Target, a WXG100 family type VII secretion target from Nonomuraea (possibly a single domain of it): MGEFVGIDPHGADQLLRQMEASKDILGRTRHGLEAAIAEAGASWTGQQGVSAMHRSWAFLDDTQRDLKWRIDTLKQMVPSSGNGLLSGVFTFASETEAARQGKADATGITGALKQHEIETSVESWRKVTAATAATKAKLNDPAYAAALLASLGPDRFRALFLHWMRDFRPNCSRRGRRHLVR

Starting binder, a 92-residue minibinder: MNPNRKYTEKELKEELAIYEKVFAAIQASKDPRKAYRQAEKLMFTVLDTIENNMDVLEKNPALYTRAGLLGLRIMLHYGDLYKEVEAMEAAE

Co-folded model of the target and the binder:
Amino acid sequence: MGEFVGIDPHGADQLLRQMEASKDILGRTRHGLEAAIAEAGASWTGQQGVSAMHRSWAFLDDTQRDLKWRIDTLKQMVPSSGNGLLSGVFTFASETEAARQGKADATGITGALKQHEIETSVESWRKVTAATAATKAKLNDPAYAAALLASLGPDRFRALFLHWMRDFRPNCSRRGRRHLVR
Amino acid sequence: MNPNRKYTEKELKEELAIYEKVFAAIQASKDPRKAYRQAEKLMFTVLDTIENNMDVLEKNPALYTRAGLLGLRIMLHYGDLYKEVEAMEAAE
Repeated sequence: MGEFVGIDPHGADQLLRQMEASKDILGRTRHGLEAAIAEAGASWTGQQGVSAMHRSWAFLDDTQRDLKWRIDTLKQMVPSSGNGLLSGVFTFASETEAARQGKADATGITGALKQHEIETSVESWRKVTAATAATKAKLNDPAYAAALLASLGPDRFRALFLHWMRDFRPNCSRRGRRHLVR
Repeated sequence: MNPNRKYTEKELKEELAIYEKVFAAIQASKDPRKAYRQAEKLMFTVLDTIENNMDVLEKNPALYTRAGLLGLRIMLHYGDLYKEVEAMEAAE
């Protein structure tokens, strides 16, 4: 469900302002048309135009809220020294779901680490590696990352690093000497 | 850069910014063998910095998340580089 989004924040802010101005025009025009219909009497069929204007306003309002949420989310993802372009991948429908998934994945990694500490097998090693690799596509979401790392805690985070870096990666078919060459 | 040093919060932010720049250079590298070695060194540097400064990091969850995220991204990239170097050496 990931979606890459890149936004020019200057252009996006201008678009949000234009959407607000357009909503204002639609709202005033709708009220003006309603007043004209009321003066002309109840049997006039201009009600379809009023309804169309309301639907247009609602569409702009929905679209404006979605764009604002995406801009606000991307601002949280972009480093403070960025080049003015906001970009990121939207994986989750909400901040709450992102945090829930981060906690769930941390629980999975913790469980895999504990099992590997007991078994010390290639299969248990693969499970730690797979659980860790599964985080890769989600790490650009700041709520996911914060929940993941907070739920792991420093001890398990250190254990994960040591696991990943140790020569206990025997299923990778590499010897330590190749790591030292070049 | 001194991974065994205890830092203030401000110094940690500055140090992490340096690590992030180094990682960006590793990601941009056209030499997988060199990048692999550099990623390994940086990964241990980040780990040591986190471990030696947990007293500061536990008081600043956002900074802890930033440091941990950097470490996790280095770790994942290191695994990709390992596979790339393996494939290159098998073809030689």

The site is a mostly helical stretch of the target. It offers hydrophobic side chains, including L139, L149, F157, F161, W164 and M165, alongside the positively charged K136 and R158. The binder meets it with helices 2 and 3. All structures and binding outcomes here are computed predictions, not measurements.

## Trial 1: position 79

G to R at position 79, in binder helix 3, is predicted to be tolerated, with no real gain. Glycine only grazes target W164, while arginine lies against both W164 and F168. Burying part of a charged side chain may offset the added contact. The starting binder remains the best design so far.

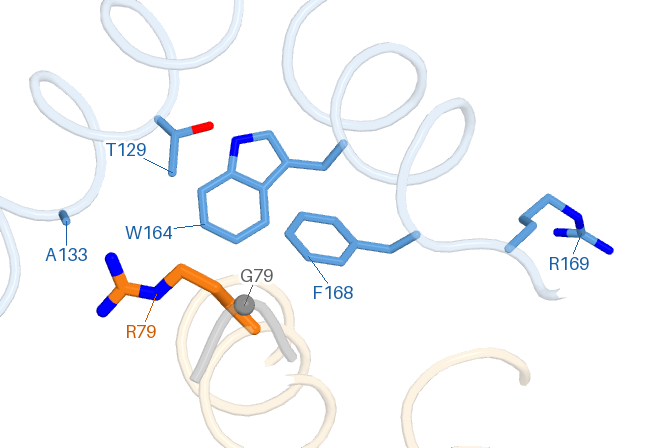
G to R at position 79 near target W164 and F168, with the old side chain in gray, the new one in orange and target residues in blue. In every panel, a dashed line is a polar contact in that particular model; a bond that most other predictions lack is treated as absent in the text.

## Trial 2: position 51

E to D at position 51, in helix 2, gives a better predicted binder and is carried forward. Glutamate packs against target R158 and forms a salt bridge with it. The shorter aspartate keeps only the bridge, so the contacts do not readily explain the improvement.

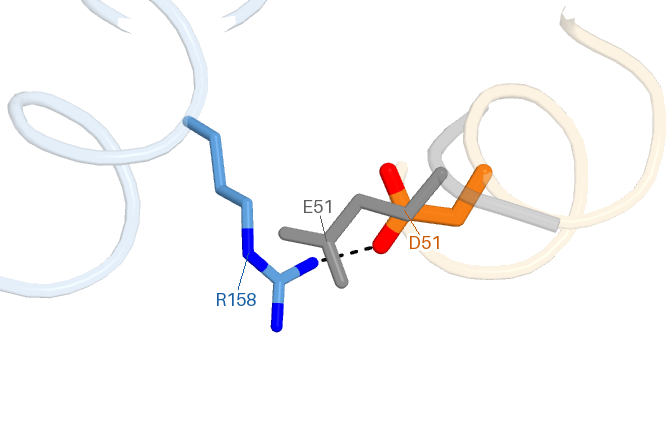
E to D at position 51, beside target R158.

## Trial 3: positions 47 and 85

Together, L to R at position 47 and V to I at position 85 are expected to hurt, and neither is kept. Residue 47, in helix 2, touches target F161 before and after, while residue 85, in helix 3, has no lasting target contact either way. A positive charge on a hydrophobic patch near target R158 is the likelier cause, but the mutations are not tested separately.

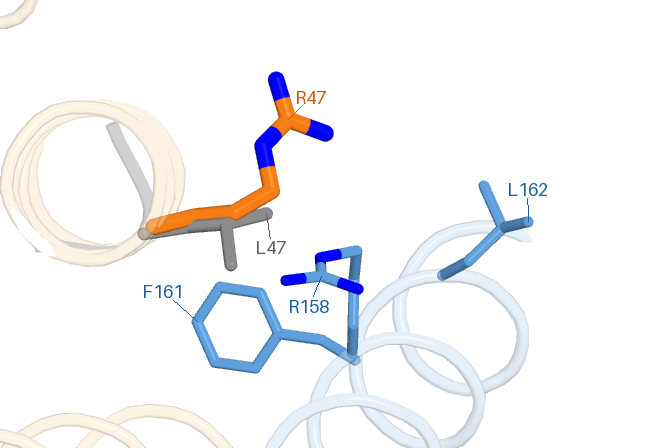
L to R at position 47, with target R158, F161 and L162.

## Trial 4: position 76

L to S at position 76, in helix 3, is predicted to be severely damaging and is dropped. Leucine rests against target T132, K136 and W164, whereas the small, polar serine only brushes K136. Hydrogen bonds from binder R73 to target N140 and from the binder M75 backbone to target W164 also disappear. This suggests that the leucine seats the surrounding helix.

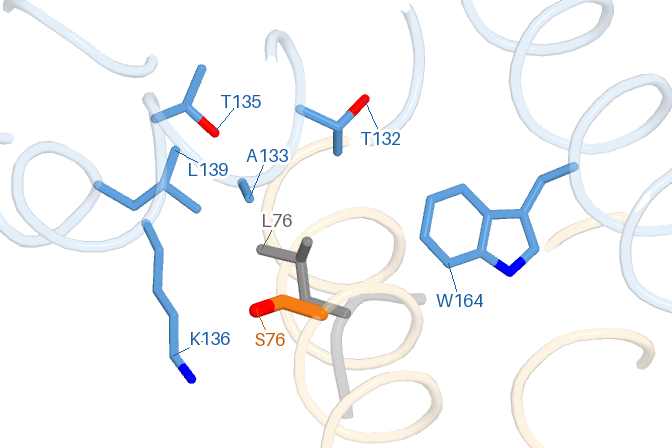
L to S at position 76, among target T132, K136 and W164.

## Trial 5: position 40

E to F at position 40, in helix 2, leaves predicted binding about the same, so glutamate stays. Both side chains contact target M165. Phenylalanine gives up a salt bridge to target R169 and reaches P170 instead, a trade that appears roughly even.

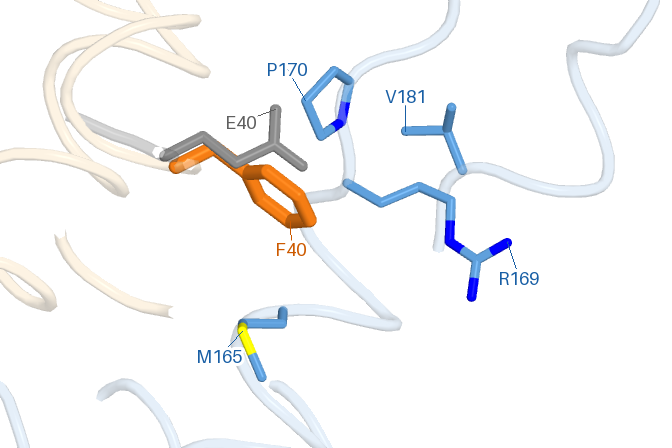
E to F at position 40, near target M165, R169 and P170.

## Trial 6: position 76

L to A at position 76 makes a much poorer predicted binder and is discarded. Alanine touches target K136 but loses T132 and W164, and binder R73 loses its hydrogen bonds to target N140 and the L139 backbone. Since alanine is nonpolar and favors helices, the problem it shares with serine is probably missing bulk.

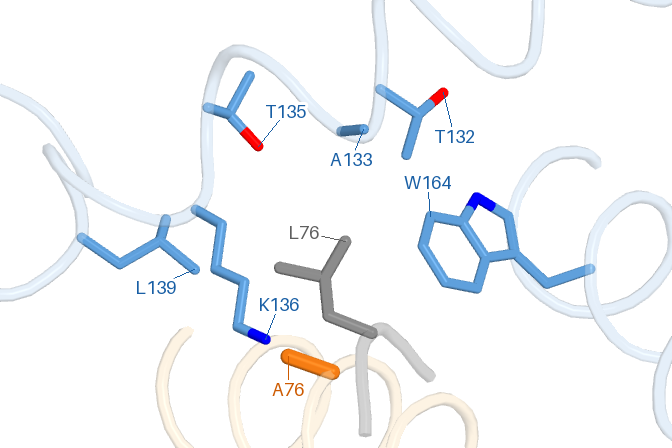
L to A at position 76, with target T132, K136 and W164.

## Trial 7: position 69

L to V at position 69, in helix 3, is expected to help, and the result becomes the best design so far. Valine keeps the contact with target L139 but not A145, and binder R73 loses its hydrogen bond to the L139 backbone. In return, binder T65 reaches target L149, binder L72 reaches F157, and binder L76 reaches A133. The smaller side chain may let the helix settle more closely.

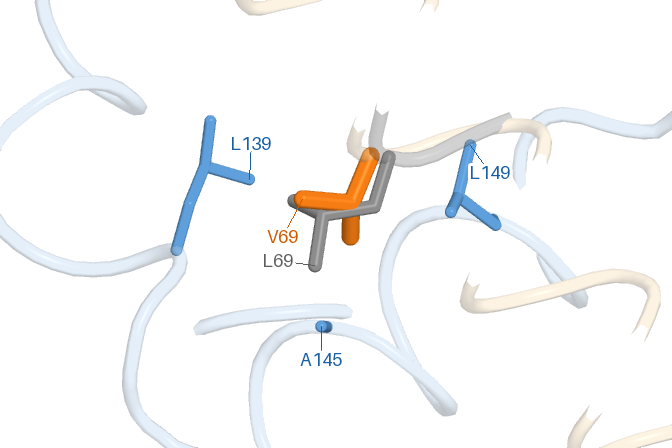
L to V at position 69, beside target L139, A145 and L149.

## Trial 8: position 51

D to Y at position 51 is predicted to be neutral, and aspartate is retained. Tyrosine replaces the salt bridge to target R158 with packing and hydrogen bonding to the backbone at P154 and R158. Binder E40 and I50 lose their contacts with target M165 and F157. A negative charge at 51 therefore seems dispensable when other interactions replace it.

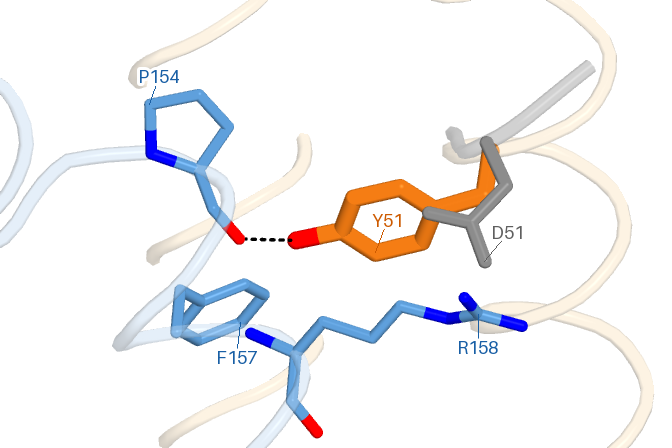
D to Y at position 51, near target P154, F157 and R158.

## Trial 9: position 44

F to Y at position 44, in helix 2, is expected neither to help nor to hurt, and is not adopted. Either ring rests on target M165, and the added hydroxyl finds no target partner.

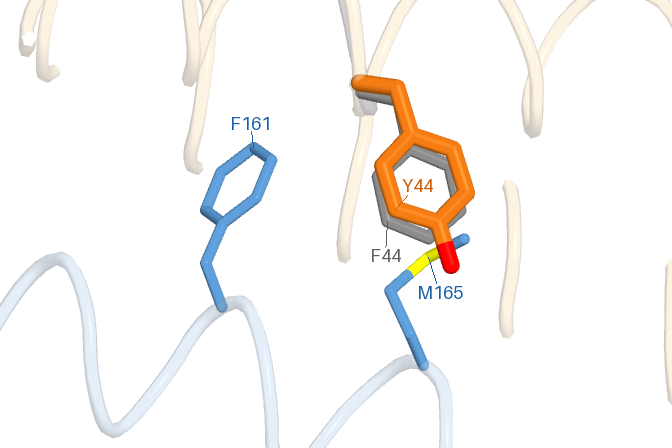
F to Y at position 44, with target F161 and M165.

## Trial 10: positions 40 and 76

Combining E to K at position 40 with L to V at position 76 yields a poorer predicted binder, which is set aside. Lysine loses the contact with target M165 and puts a positive charge near R169. Valine holds on to target T132 and A133 but falls short of K136 and W164. Repulsion and lost packing are both plausible causes, and their shares cannot be separated.

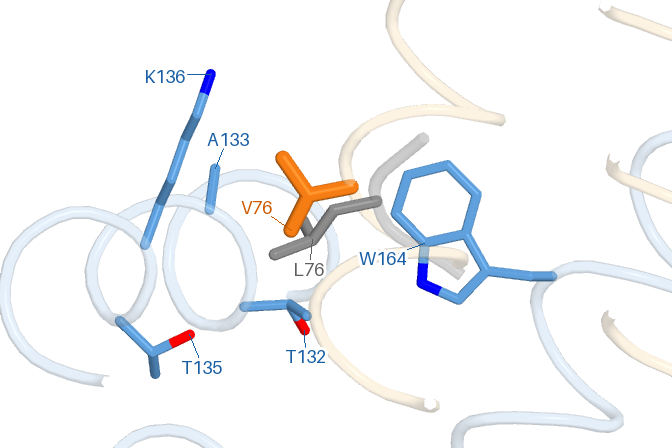
L to V at position 76, among target T132, A133, K136 and W164.

## Trial 11: position 78

Y to F at position 78, in helix 3, is predicted to make little difference, so tyrosine stays. The ring's contacts shift from target W164 and M165 to F168, while binder E40 and R73 stop packing against target M165 and L139. The hydroxyl does not appear essential in this design.

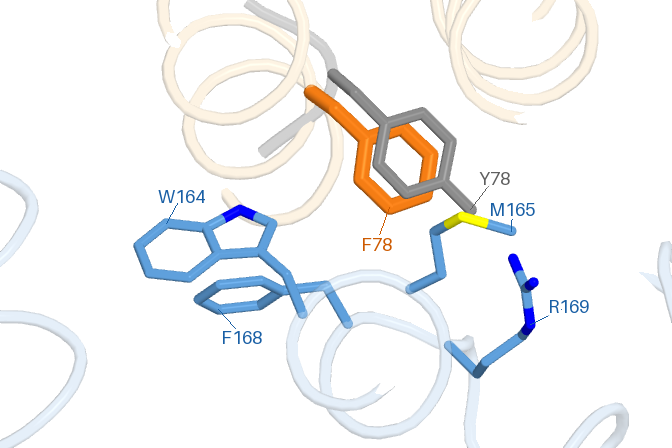
Y to F at position 78, near target W164, M165 and F168.

## Trial 12: position 44

With F to M at position 44, predicted binding is essentially unchanged, as is the best design so far. Methionine covers target M165 as phenylalanine does. Along with the tyrosine result, this suggests that a sizeable hydrophobic side chain is enough, aromatic or not.

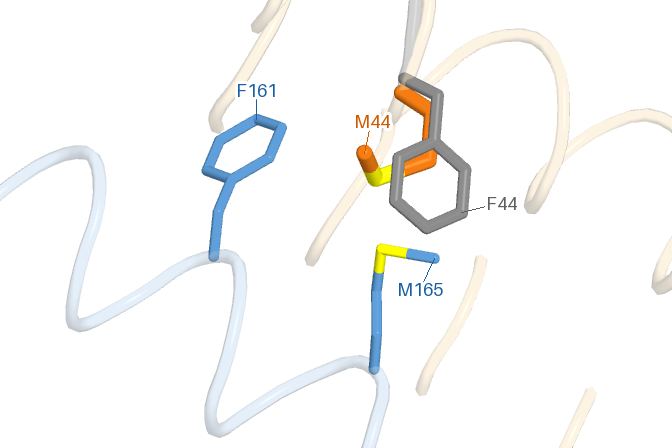
F to M at position 44, beside target F161 and M165.

## Trial 13: position 50

I to L at position 50, in helix 2, is predicted to be tolerated but is not carried forward. Isoleucine packs against target F157, which leucine only skims. Binder M43, V46 and L47 gain contacts with target W164, F161 and M165 respectively, while binder E40 loses M165. The packing seems redistributed without being improved.

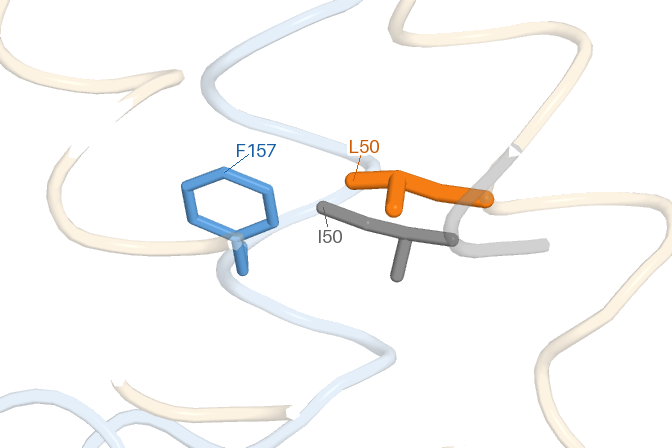
I to L at position 50, next to target F157.

## Trial 14: position 82

V in place of the tyrosine, Y to V at position 82 in helix 3, gives a comparable predicted binder and is not kept. Tyrosine spans target F168, R169 and P170, while valine touches only F168. Binder I50 also loses target F157. The ring's extra reach over the target loop apparently adds little.

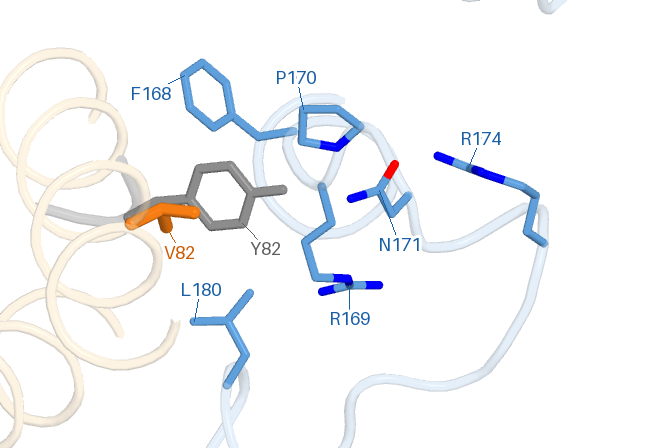
Y to V at position 82, with target F168, R169 and P170.

## Trial 15: positions 43 and 47

M to A at position 43 and L to M at position 47, both in helix 2, are together predicted to be advantageous, and both are carried forward. Alanine still contacts target F161 and M165. Residue 47 keeps F161 and exchanges R158 for F157, which binder I50 stops touching. Binder Y78 gains a hydrogen bond to the target F168 backbone. Less bulk at 43 and more flexibility at 47 may fit around F161 better, though neither mutation can be credited alone.

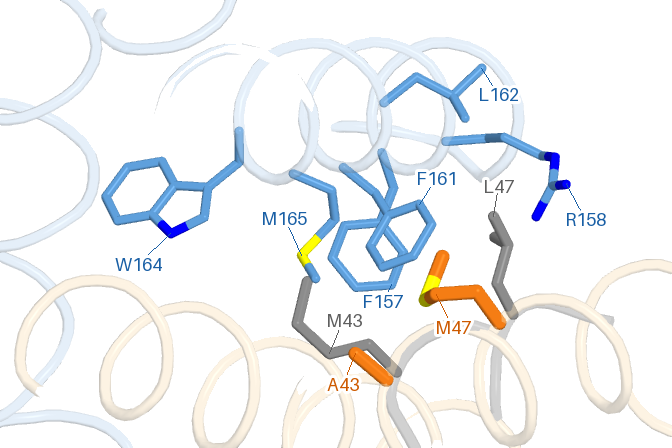
M to A at position 43 and L to M at position 47, near target F157, F161 and M165.

## Trial 16: position 36

Y to L at position 36, in helix 2, has no clear effect on predicted binding, and tyrosine remains. Tyrosine lies against target P170 and hydrogen bonds to the F168 backbone, while leucine makes no lasting target contact. Binder Y78 loses its bond to that backbone too, so these interactions look peripheral.

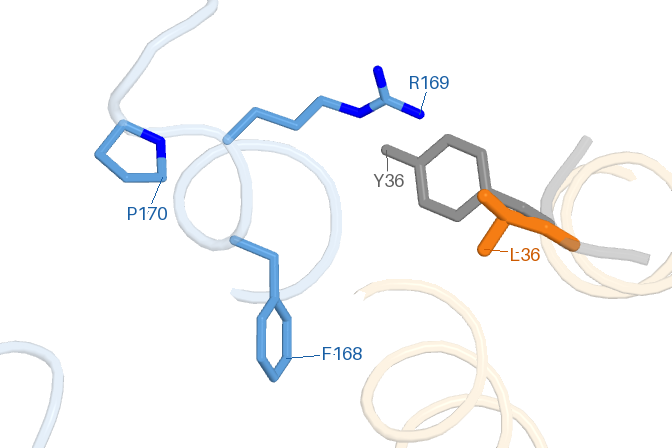
Y to L at position 36, beside target F168, R169 and P170.

## Trial 17: positions 48 and 75

D to W at position 48 with M to F at position 75 is expected to hurt badly, and the pair is dropped. In helix 2, tryptophan loses aspartate's salt bridge to target R158 and finds no steady replacement. In helix 3, methionine nestles among target L160, F161 and W164, with a backbone hydrogen bond to W164. Phenylalanine touches only W164 and M165 and lacks that bond. Binder A43 also loses target F161. The rigid ring may fit poorly, but the lost bridge could matter as well.

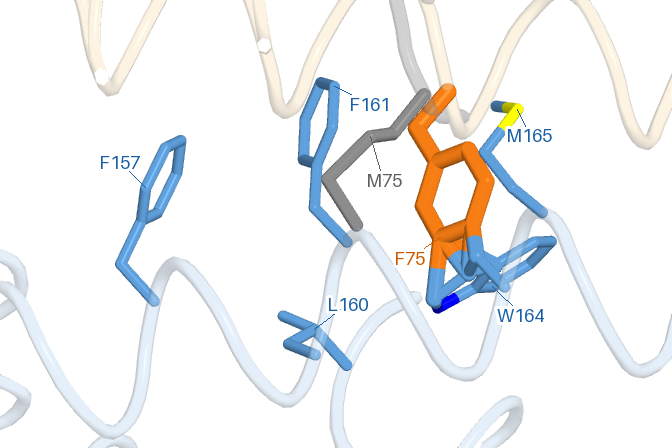
M to F at position 75, among target L160, F161, W164 and M165.

## Trial 18: position 43

A to F at position 43 produces a far poorer predicted binder, so alanine stays. Both residues contact target F161 and M165, so the contacts alone do not explain the loss. Since flexible methionine is also accommodated here, a likely reason is that the broad, rigid ring crowds the interface.

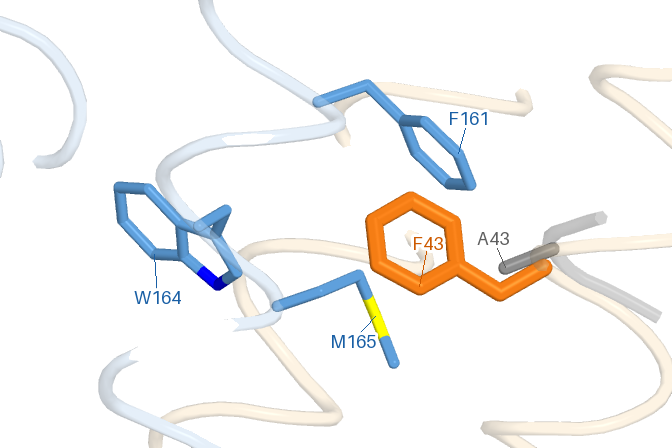
A to F at position 43, with target F161, W164 and M165.

## What the predictions favor

The best design overall comes from trial 15 and carries M to A at position 43, L to M at position 47, E to D at position 51 and L to V at position 69. It is a much better predicted binder than the start, and its interface is modelled with confidence.

Final binder: MNPNRKYTEKELKEELAIYEKVFAAIQASKDPRKAYRQAEKLAFTVMDTIDNNMDVLEKNPALYTRAGVLGLRIMLHYGDLYKEVEAMEAAE

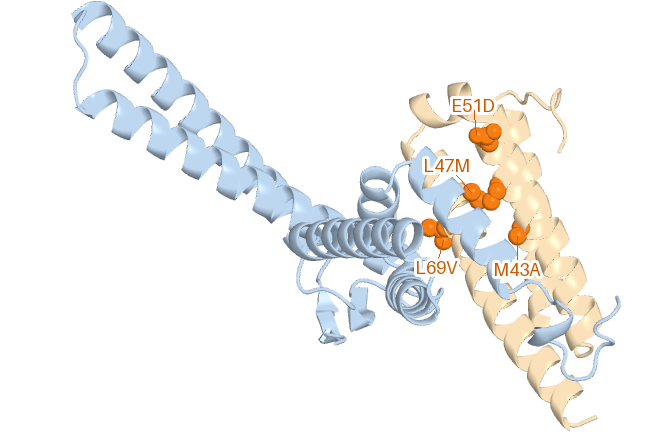
The final complex, with the target in pale blue, the binder in pale orange and side chains that differ from the start as orange spheres.

The predictions favor closely fitted hydrophobic packing. On binder helix 3, that means leucine at 76 against target T132, A133, K136 and W164, methionine at 75 among L160, F161 and W164, and the compact valine at 69 on L139. On helix 2, they favor alanine at 43 paired with methionine at 47, around target F157, F161 and M165. Binder position 44 accepts F, Y or M over target M165.

Acidic binder residues complement the target's positive charges: D48 and D51 lie by R158, E40 by R169, D80 by K136 and E89 by R175. Aspartate is preferred to glutamate at 51, although aromatic replacements at 40 and 51 are tolerated. The substitutions tried at 36, 50, 78, 79 and 82 change predicted binding little.

The clearest things to avoid are a small side chain at binder position 76 and phenylalanine at 43. Positive charges at 40 or 47, valine at 76, tryptophan at 48 and phenylalanine at 75 are also suspect, though each is tested only alongside another mutation.